The starting design was a nanobody modelled against methylated-DNA--protein-cysteine methyltransferase, a DNA repair protein from Gammaproteobacteria.

Target sequence: MNNQSEIYFEYLTTPIGQLEICANESAITSIYFSNVQQQYAQTSELTHEAAAQLTAYFNGNLTEFQLPLGSAGTEFQQQVWQALCHIPFGSTCSYADIANQLQNPKAVRAVGAANGKNPISIVVPCHRVIGKNGTLTGYAGGLDRKSWLLALEQKVNGTISKR

Starting nanobody: QVQLQESGGGLVQAGGSLRLSCAASGRTLSTYNMGWFRQAPGKEREFVAAVFPKGGRTYYADSVKGRFTISRDNAKNTVFLQMNSLKPEDTAVYYCAGIDPGPQVIWYSWMEYWGKGTQVTVSS

A model of the two together, with the target as the first chain:
Amino acid sequence: MNNQSEIYFEYLTTPIGQLEICANESAITSIYFSNVQQQYAQTSELTHEAAAQLTAYFNGNLTEFQLPLGSAGTEFQQQVWQALCHIPFGSTCSYADIANQLQNPKAVRAVGAANGKNPISIVVPCHRVIGKNGTLTGYAGGLDRKSWLLALEQKVNGTISKR
Amino acid sequence: QVQLQESGGGLVQAGGSLRLSCAASGRTLSTYNMGWFRQAPGKEREFVAAVFPKGGRTYYADSVKGRFTISRDNAKNTVFLQMNSLKPEDTAVYYCAGIDPGPQVIWYSWMEYWGKGTQVTVSS
Repeated sequence: MNNQSEIYFEYLTTPIGQLEICANESAITSIYFSNVQQQYAQTSELTHEAAAQLTAYFNGNLTEFQLPLGSAGTEFQQQVWQALCHIPFGSTCSYADIANQLQNPKAVRAVGAANGKNPISIVVPCHRVIGKNGTLTGYAGGLDRKSWLLALEQKVNGTISKR
Repeated sequence: QVQLQESGGGLVQAGGSLRLSCAASGRTLSTYNMGWFRQAPGKEREFVAAVFPKGGRTYYADSVKGRFTISRDNAKNTVFLQMNSLKPEDTAVYYCAGIDPGPQVIWYSWMEYWGKGTQVTVSS
């Protein structure tokens, strides 16, 4: 049957690089920074919607995504990624905060590893997890991109608060 | 605590229609991400439809697009699935599911509250 065999790609230019948005028929499966485009890529209504929400995010007009997600991961990885989604726009928390939220305070290193394996950049906000004392550590898209995303969110949050 | 109860299932001939309801108790669902899932015998549970609270965005599996409509009635604390043009392959137990609004996305494995399911059987 055709539902899980179709793969769709859409590319979005952003101020910090090109995003590749992958989806199947039901869900977004990955969002990564990529310099390579699929030559015969087909888009879908879902990839277009994800691109539209990401565009609004980069323009400061969206603080919460509404997208169906479906990517593979271990149970622990998925617990970590779910916990990331509770970090509000413009806020950060530590790796230890995530480990405590999962009631596994000894798992801080494993949380960091799972955070770095996030398959859906930005929408699952792994950039909002920072090191002890506010230091930036680990981001699959690079620390410059992490810093830029955090700066964007702080700027937008400050504008919303002043209104 | 949120408790979800599906109703409206049954036996229907191919081409027919059913309307499933998912009534909630314990808490209001107006701010929750809600969805319908189904599981046929011997198969994994699969996504059918979802509705988000803000803006009312809806998403559908390709296999049901154009035939099924998800909606919510916040005054009745109820989510509906209108199923038209039913096919034998739609035969399954249908589950209503929801998640607390903390996560603003639906990750199918993250649904926190599940109903007990209602059987839909489509005969030829």

Numbering runs sequentially along each chain, with no antibody scheme. The nanobody's CDR2 lay against the target strand running from Q66 to L69 and reached the helix carrying E49. Its CDR3 paired with that strand through the backbone of I106 and set W107 and W110 against the target's W81. All structures and outcomes here were computed predictions, with no experimental check.

The first round tried F52N in CDR2, where the phenylalanine rested on the target's Q66 and L67. The design ranked far worse, and the starting nanobody remained the current lead. No reliable binding pose emerged, so the reason is uncertain, but a small polar amide probably could not replace the ring's fit against the strand.

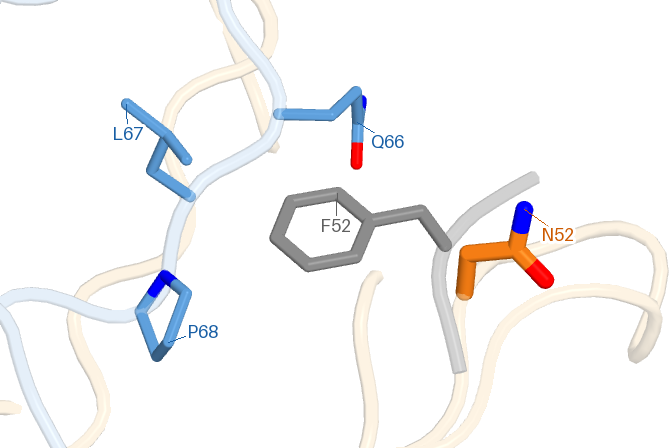
F52N near the target's Q66, L67 and P68, with the old side chain gray, the new one orange and target residues blue. Each close-up shows one of several predicted models, with close polar atoms joined by dashes; some don't hold up in repeat predictions, and the text doesn't count them.

Next came G102N, at a CDR3 glycine that only grazed the target's C85 and H86. The mutation was predicted to be neutral and was not kept. Asparagine made equally little contact, while the packing on the target's H86 passed from the binder's P103 to P101.

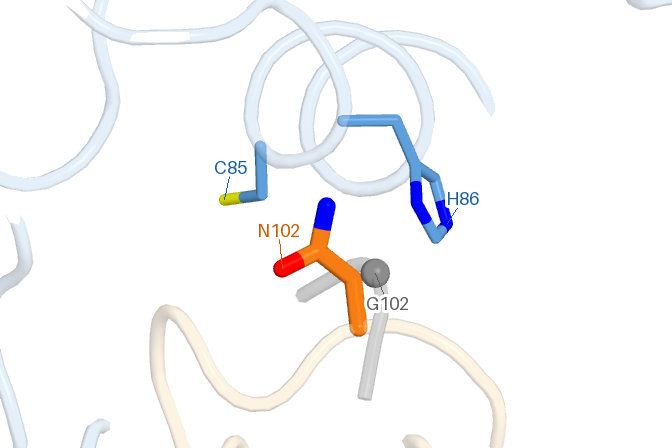
G102N beside the target's C85 and H86.

K54Y replaced a CDR2 lysine that formed a salt bridge with the target's E64 and a backbone hydrogen bond to Q66. Predicted affinity was lower, and the lysine stayed. Tyrosine merely brushed Q66, and the binder's I106 lost its backbone bond to the target's L67. Giving up the charge pair was a likely cause.

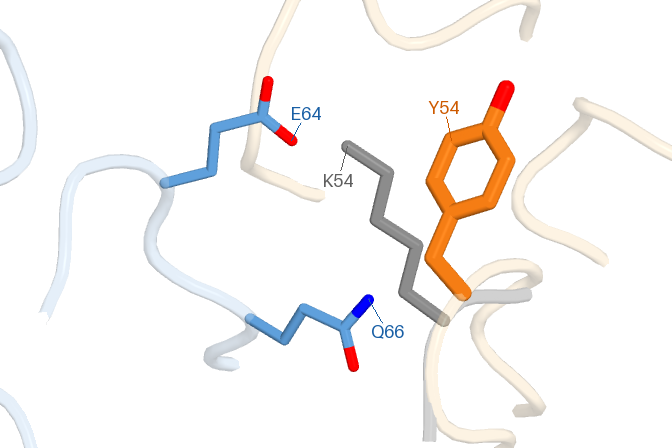
K54Y with the target's E64 and Q66.

R57K, also in CDR2, exchanged an arginine that was salt-bridged to the target's E49. The modelled interface improved, making this the current lead. Lysine kept the salt bridge and also packed against E49, which suggests that its slimmer tip suited this side of the helix.

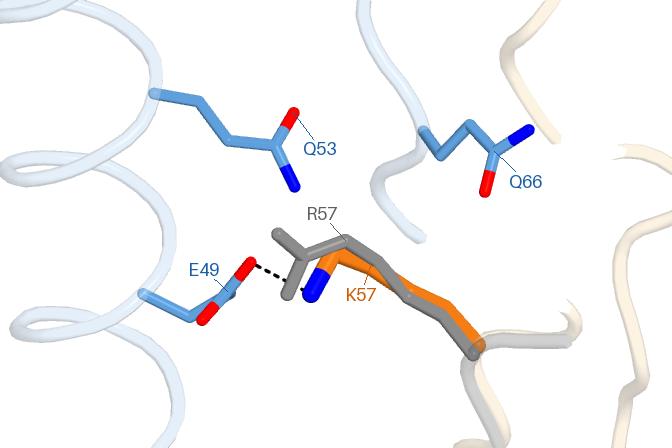
R57K among the target's E49, Q53 and Q66.

The following round tested S109N, at a CDR3 serine hydrogen-bonded to the target's Q78. It ranked worse and was dropped. Asparagine bonded to the backbone of the target's S71 instead, and the binder's I106 lost its backbone bond to L67. The larger side chain may have nudged the loop out of position.

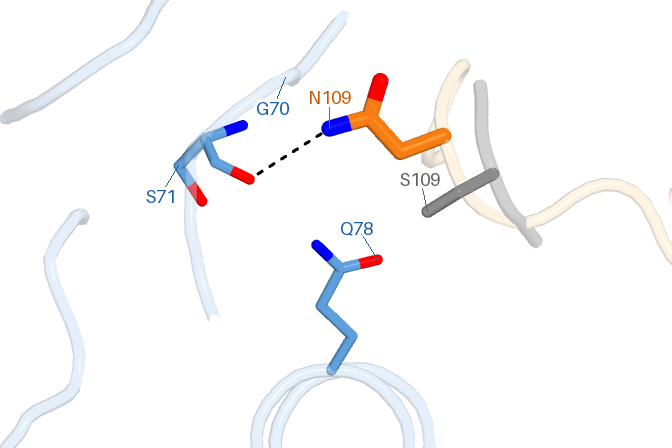
S109N near the target's G70, S71 and Q78.

W110A removed a CDR3 tryptophan that lay across the target's W81, Q82 and C85. This was predicted to be deleterious, so the current lead stood. Alanine reached only Q82, and the binder's W107 and Y108 each lost some packing. The broad ring apparently covered the helix and supported its neighbors.

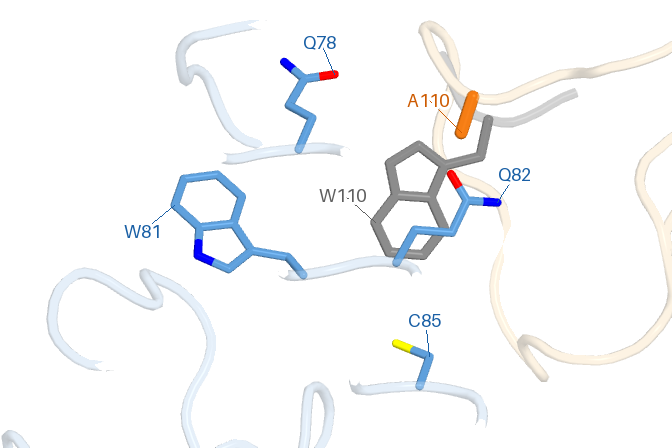
W110A facing the target's Q78, W81, Q82 and C85.

I99Q changed a CDR3 isoleucine that scarcely met the target's Q82. Predicted affinity was higher, and the mutation joined R57K in the current lead. Glutamine made no consistent contact with the target. Elsewhere, the binder's Q104 gained packing on the target's F65, while S109 lost its bond to Q78. These contacts do not clearly explain the gain, which may have come through the loop's shape.

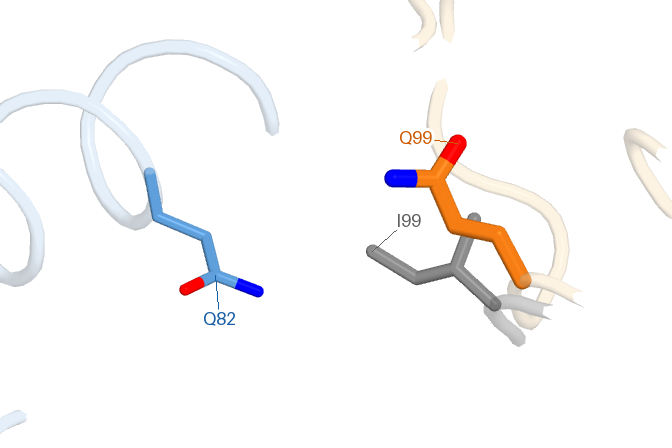
I99Q and the target's Q82.

Then came Y108V, at a CDR3 tyrosine that packed on the target's P68 and hydrogen-bonded to the backbone of S26. The modelled interface deteriorated sharply, and the mutation was discarded. Valine still touched P68 and gained a backbone bond to the target's L69, but it did not reach S26, and the binder's W107 lost several contacts. The tyrosine's link to S26 may have steadied this stretch of the loop.

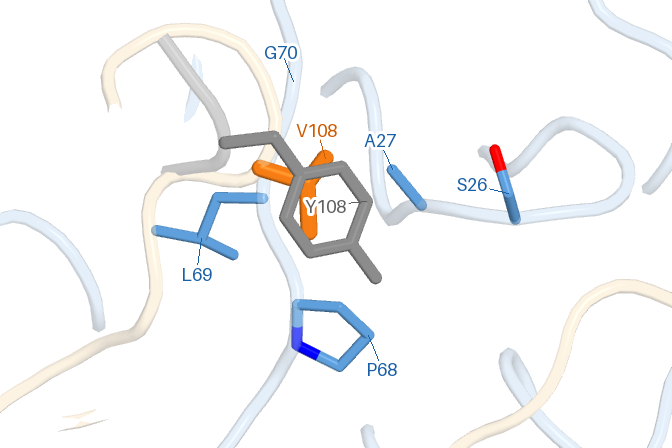
Y108V with the target's S26, A27, P68 and L69.

Q104G took the side chain off a CDR3 glutamine that leaned on the target's E64 and F65. The design ranked worse than the current lead and was set aside. Glycine formed a backbone bond with the target's Q66, which apparently did not make up for the lost packing or the added flexibility.

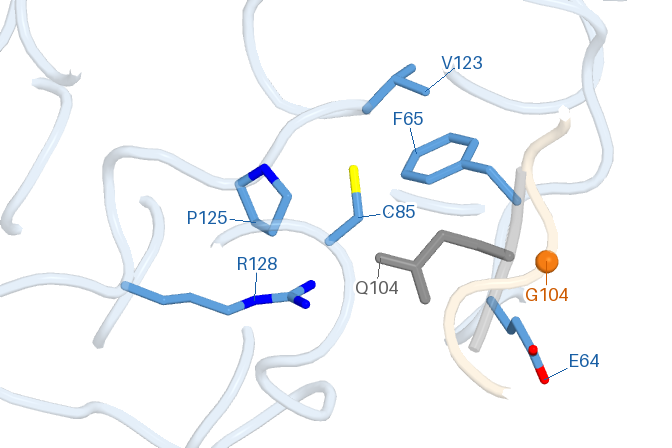
Q104G near the target's E64, F65, C85 and V123.

W110N returned to the tryptophan on the target's W81, Q82 and C85, which by now also hydrogen-bonded to Q78. Predicted affinity was much lower, and tryptophan was retained. Asparagine packed on Q82 and hydrogen-bonded to it but, like alanine, missed W81 and C85. Both variants suggest that this site needed a large nonpolar surface.

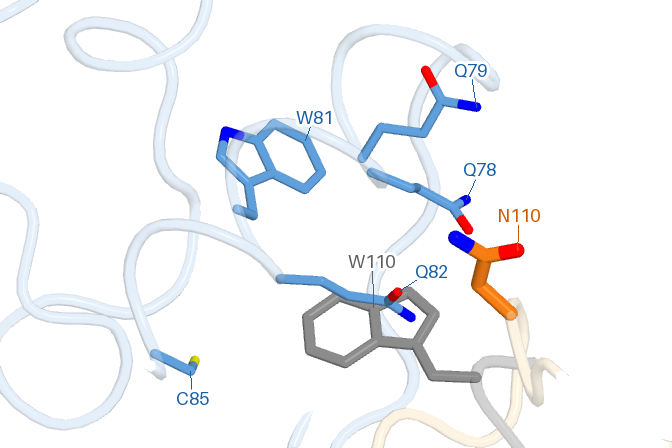
W110N against the target's Q78, W81, Q82 and C85.

Y59W altered a CDR2 tyrosine that packed on the target's L46, E49, Q66, L67 and P68 and hydrogen-bonded to Q53 and the Q66 backbone. It was predicted to be strongly deleterious and went no further. Tryptophan kept L46, E49 and P68 but lost the rest, including the hydrogen bonds. Tyrosine's size and hydroxyl seemed well matched to the space between helix and strand.

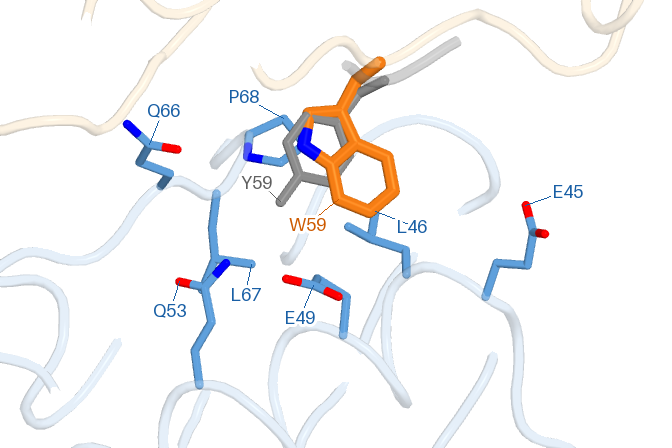
Y59W among the target's L46, E49, Q53, Q66, L67 and P68.

V105I added a methylene to a CDR3 valine resting on the target's L69. The design ranked far worse, leaving the current lead unchanged. Isoleucine touched both L69 and the target's V123, but the binder's Q104 came away from F65 and W107 lost its bond to Q78. The extra bulk may have shifted the loop, though the contacts only partly explain so large an effect.

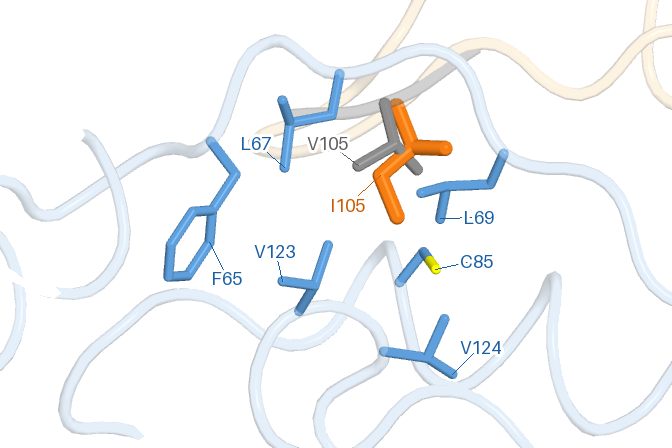
V105I near the target's F65, L69 and V123.

Y108F removed just the hydroxyl from the tyrosine that packed on the target's P68 and bonded to the S26 backbone. Predicted affinity was far lower, and tyrosine stayed. Phenylalanine packed on the target's S26, A27 and P68 and made a backbone bond to L69. As with valine, however, the S26 hydrogen bond vanished and the binder's W107 lost contacts, which points to the hydroxyl as the important feature.

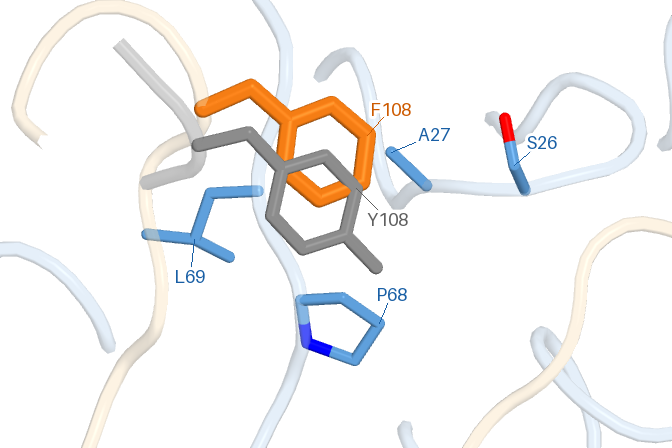
Y108F beside the target's S26, A27, P68 and L69.

F52W enlarged the ring that sat on the target's Q66 and L67. The modelled interface deteriorated markedly, so the mutation was not adopted. Tryptophan kept those contacts and added P68, but the binder's Y59 lost its hydrogen bonds and its packing on the target's E49, probably through crowding. Taken with the asparagine result, this suggests a site sized for phenylalanine.

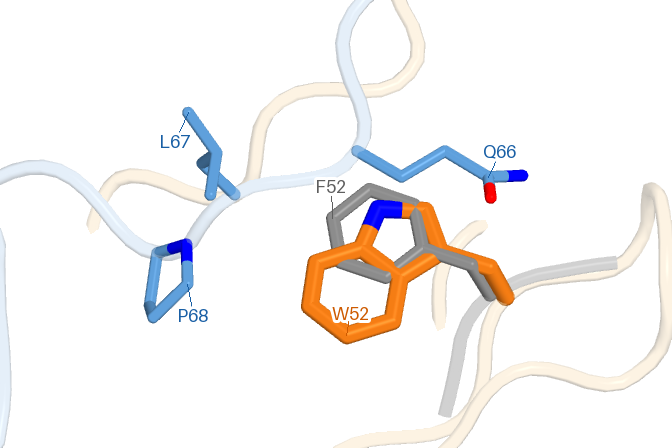
F52W over the target's Q66, L67 and P68.

W107L replaced the CDR3 tryptophan that nestled among the target's L69, G70, S71, Q78, W81 and I120 and hydrogen-bonded to Q78. This ranked far worse and was not kept. Leucine touched only G70, and the binder's Y108 lost its bond to the target's S26. Although hydrophobic, leucine was probably too small to span the site, and its side chain cannot donate a hydrogen bond.

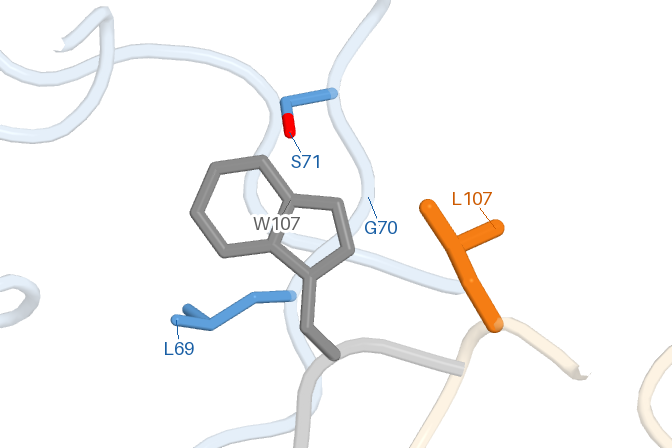
W107L near the target's L69, G70 and S71, with the old binder laid onto the new pose.

The best design overall carried R57K and I99Q. It ranked far better than the start, and its interface was predicted with moderate confidence.

Final nanobody: QVQLQESGGGLVQAGGSLRLSCAASGRTLSTYNMGWFRQAPGKEREFVAAVFPKGGKTYYADSVKGRFTISRDNAKNTVFLQMNSLKPEDTAVYYCAGQDPGPQVIWYSWMEYWGKGTQVTVSS

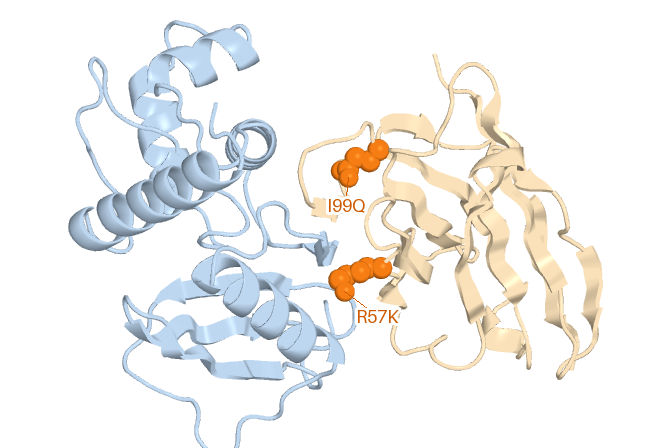
The whole final complex, with the target pale blue, the binder pale orange and the side chains at R57K and I99Q as orange spheres.

For this target, the predictions favored a binder that paired its backbone with the target's L67 and L69 and surrounded that strand with closely fitted aromatics. In the nanobody, these were tryptophans at 107 and 110 against the helix bearing the target's W81, phenylalanine at 52, and tyrosines at 59 and 108 whose hydroxyls could reach polar partners. Lysines at 54 and 57 suited the target's E64 and E49. Within CDR3, the models preferred glutamine at 99 and 104, valine at 105 and serine at 109. They argued against shrinking the aromatics, removing the tyrosine hydroxyls or the charge at 54, and adding bulk at 52, 59, 105 or 109, since a new local contact often came at a neighboring residue's expense.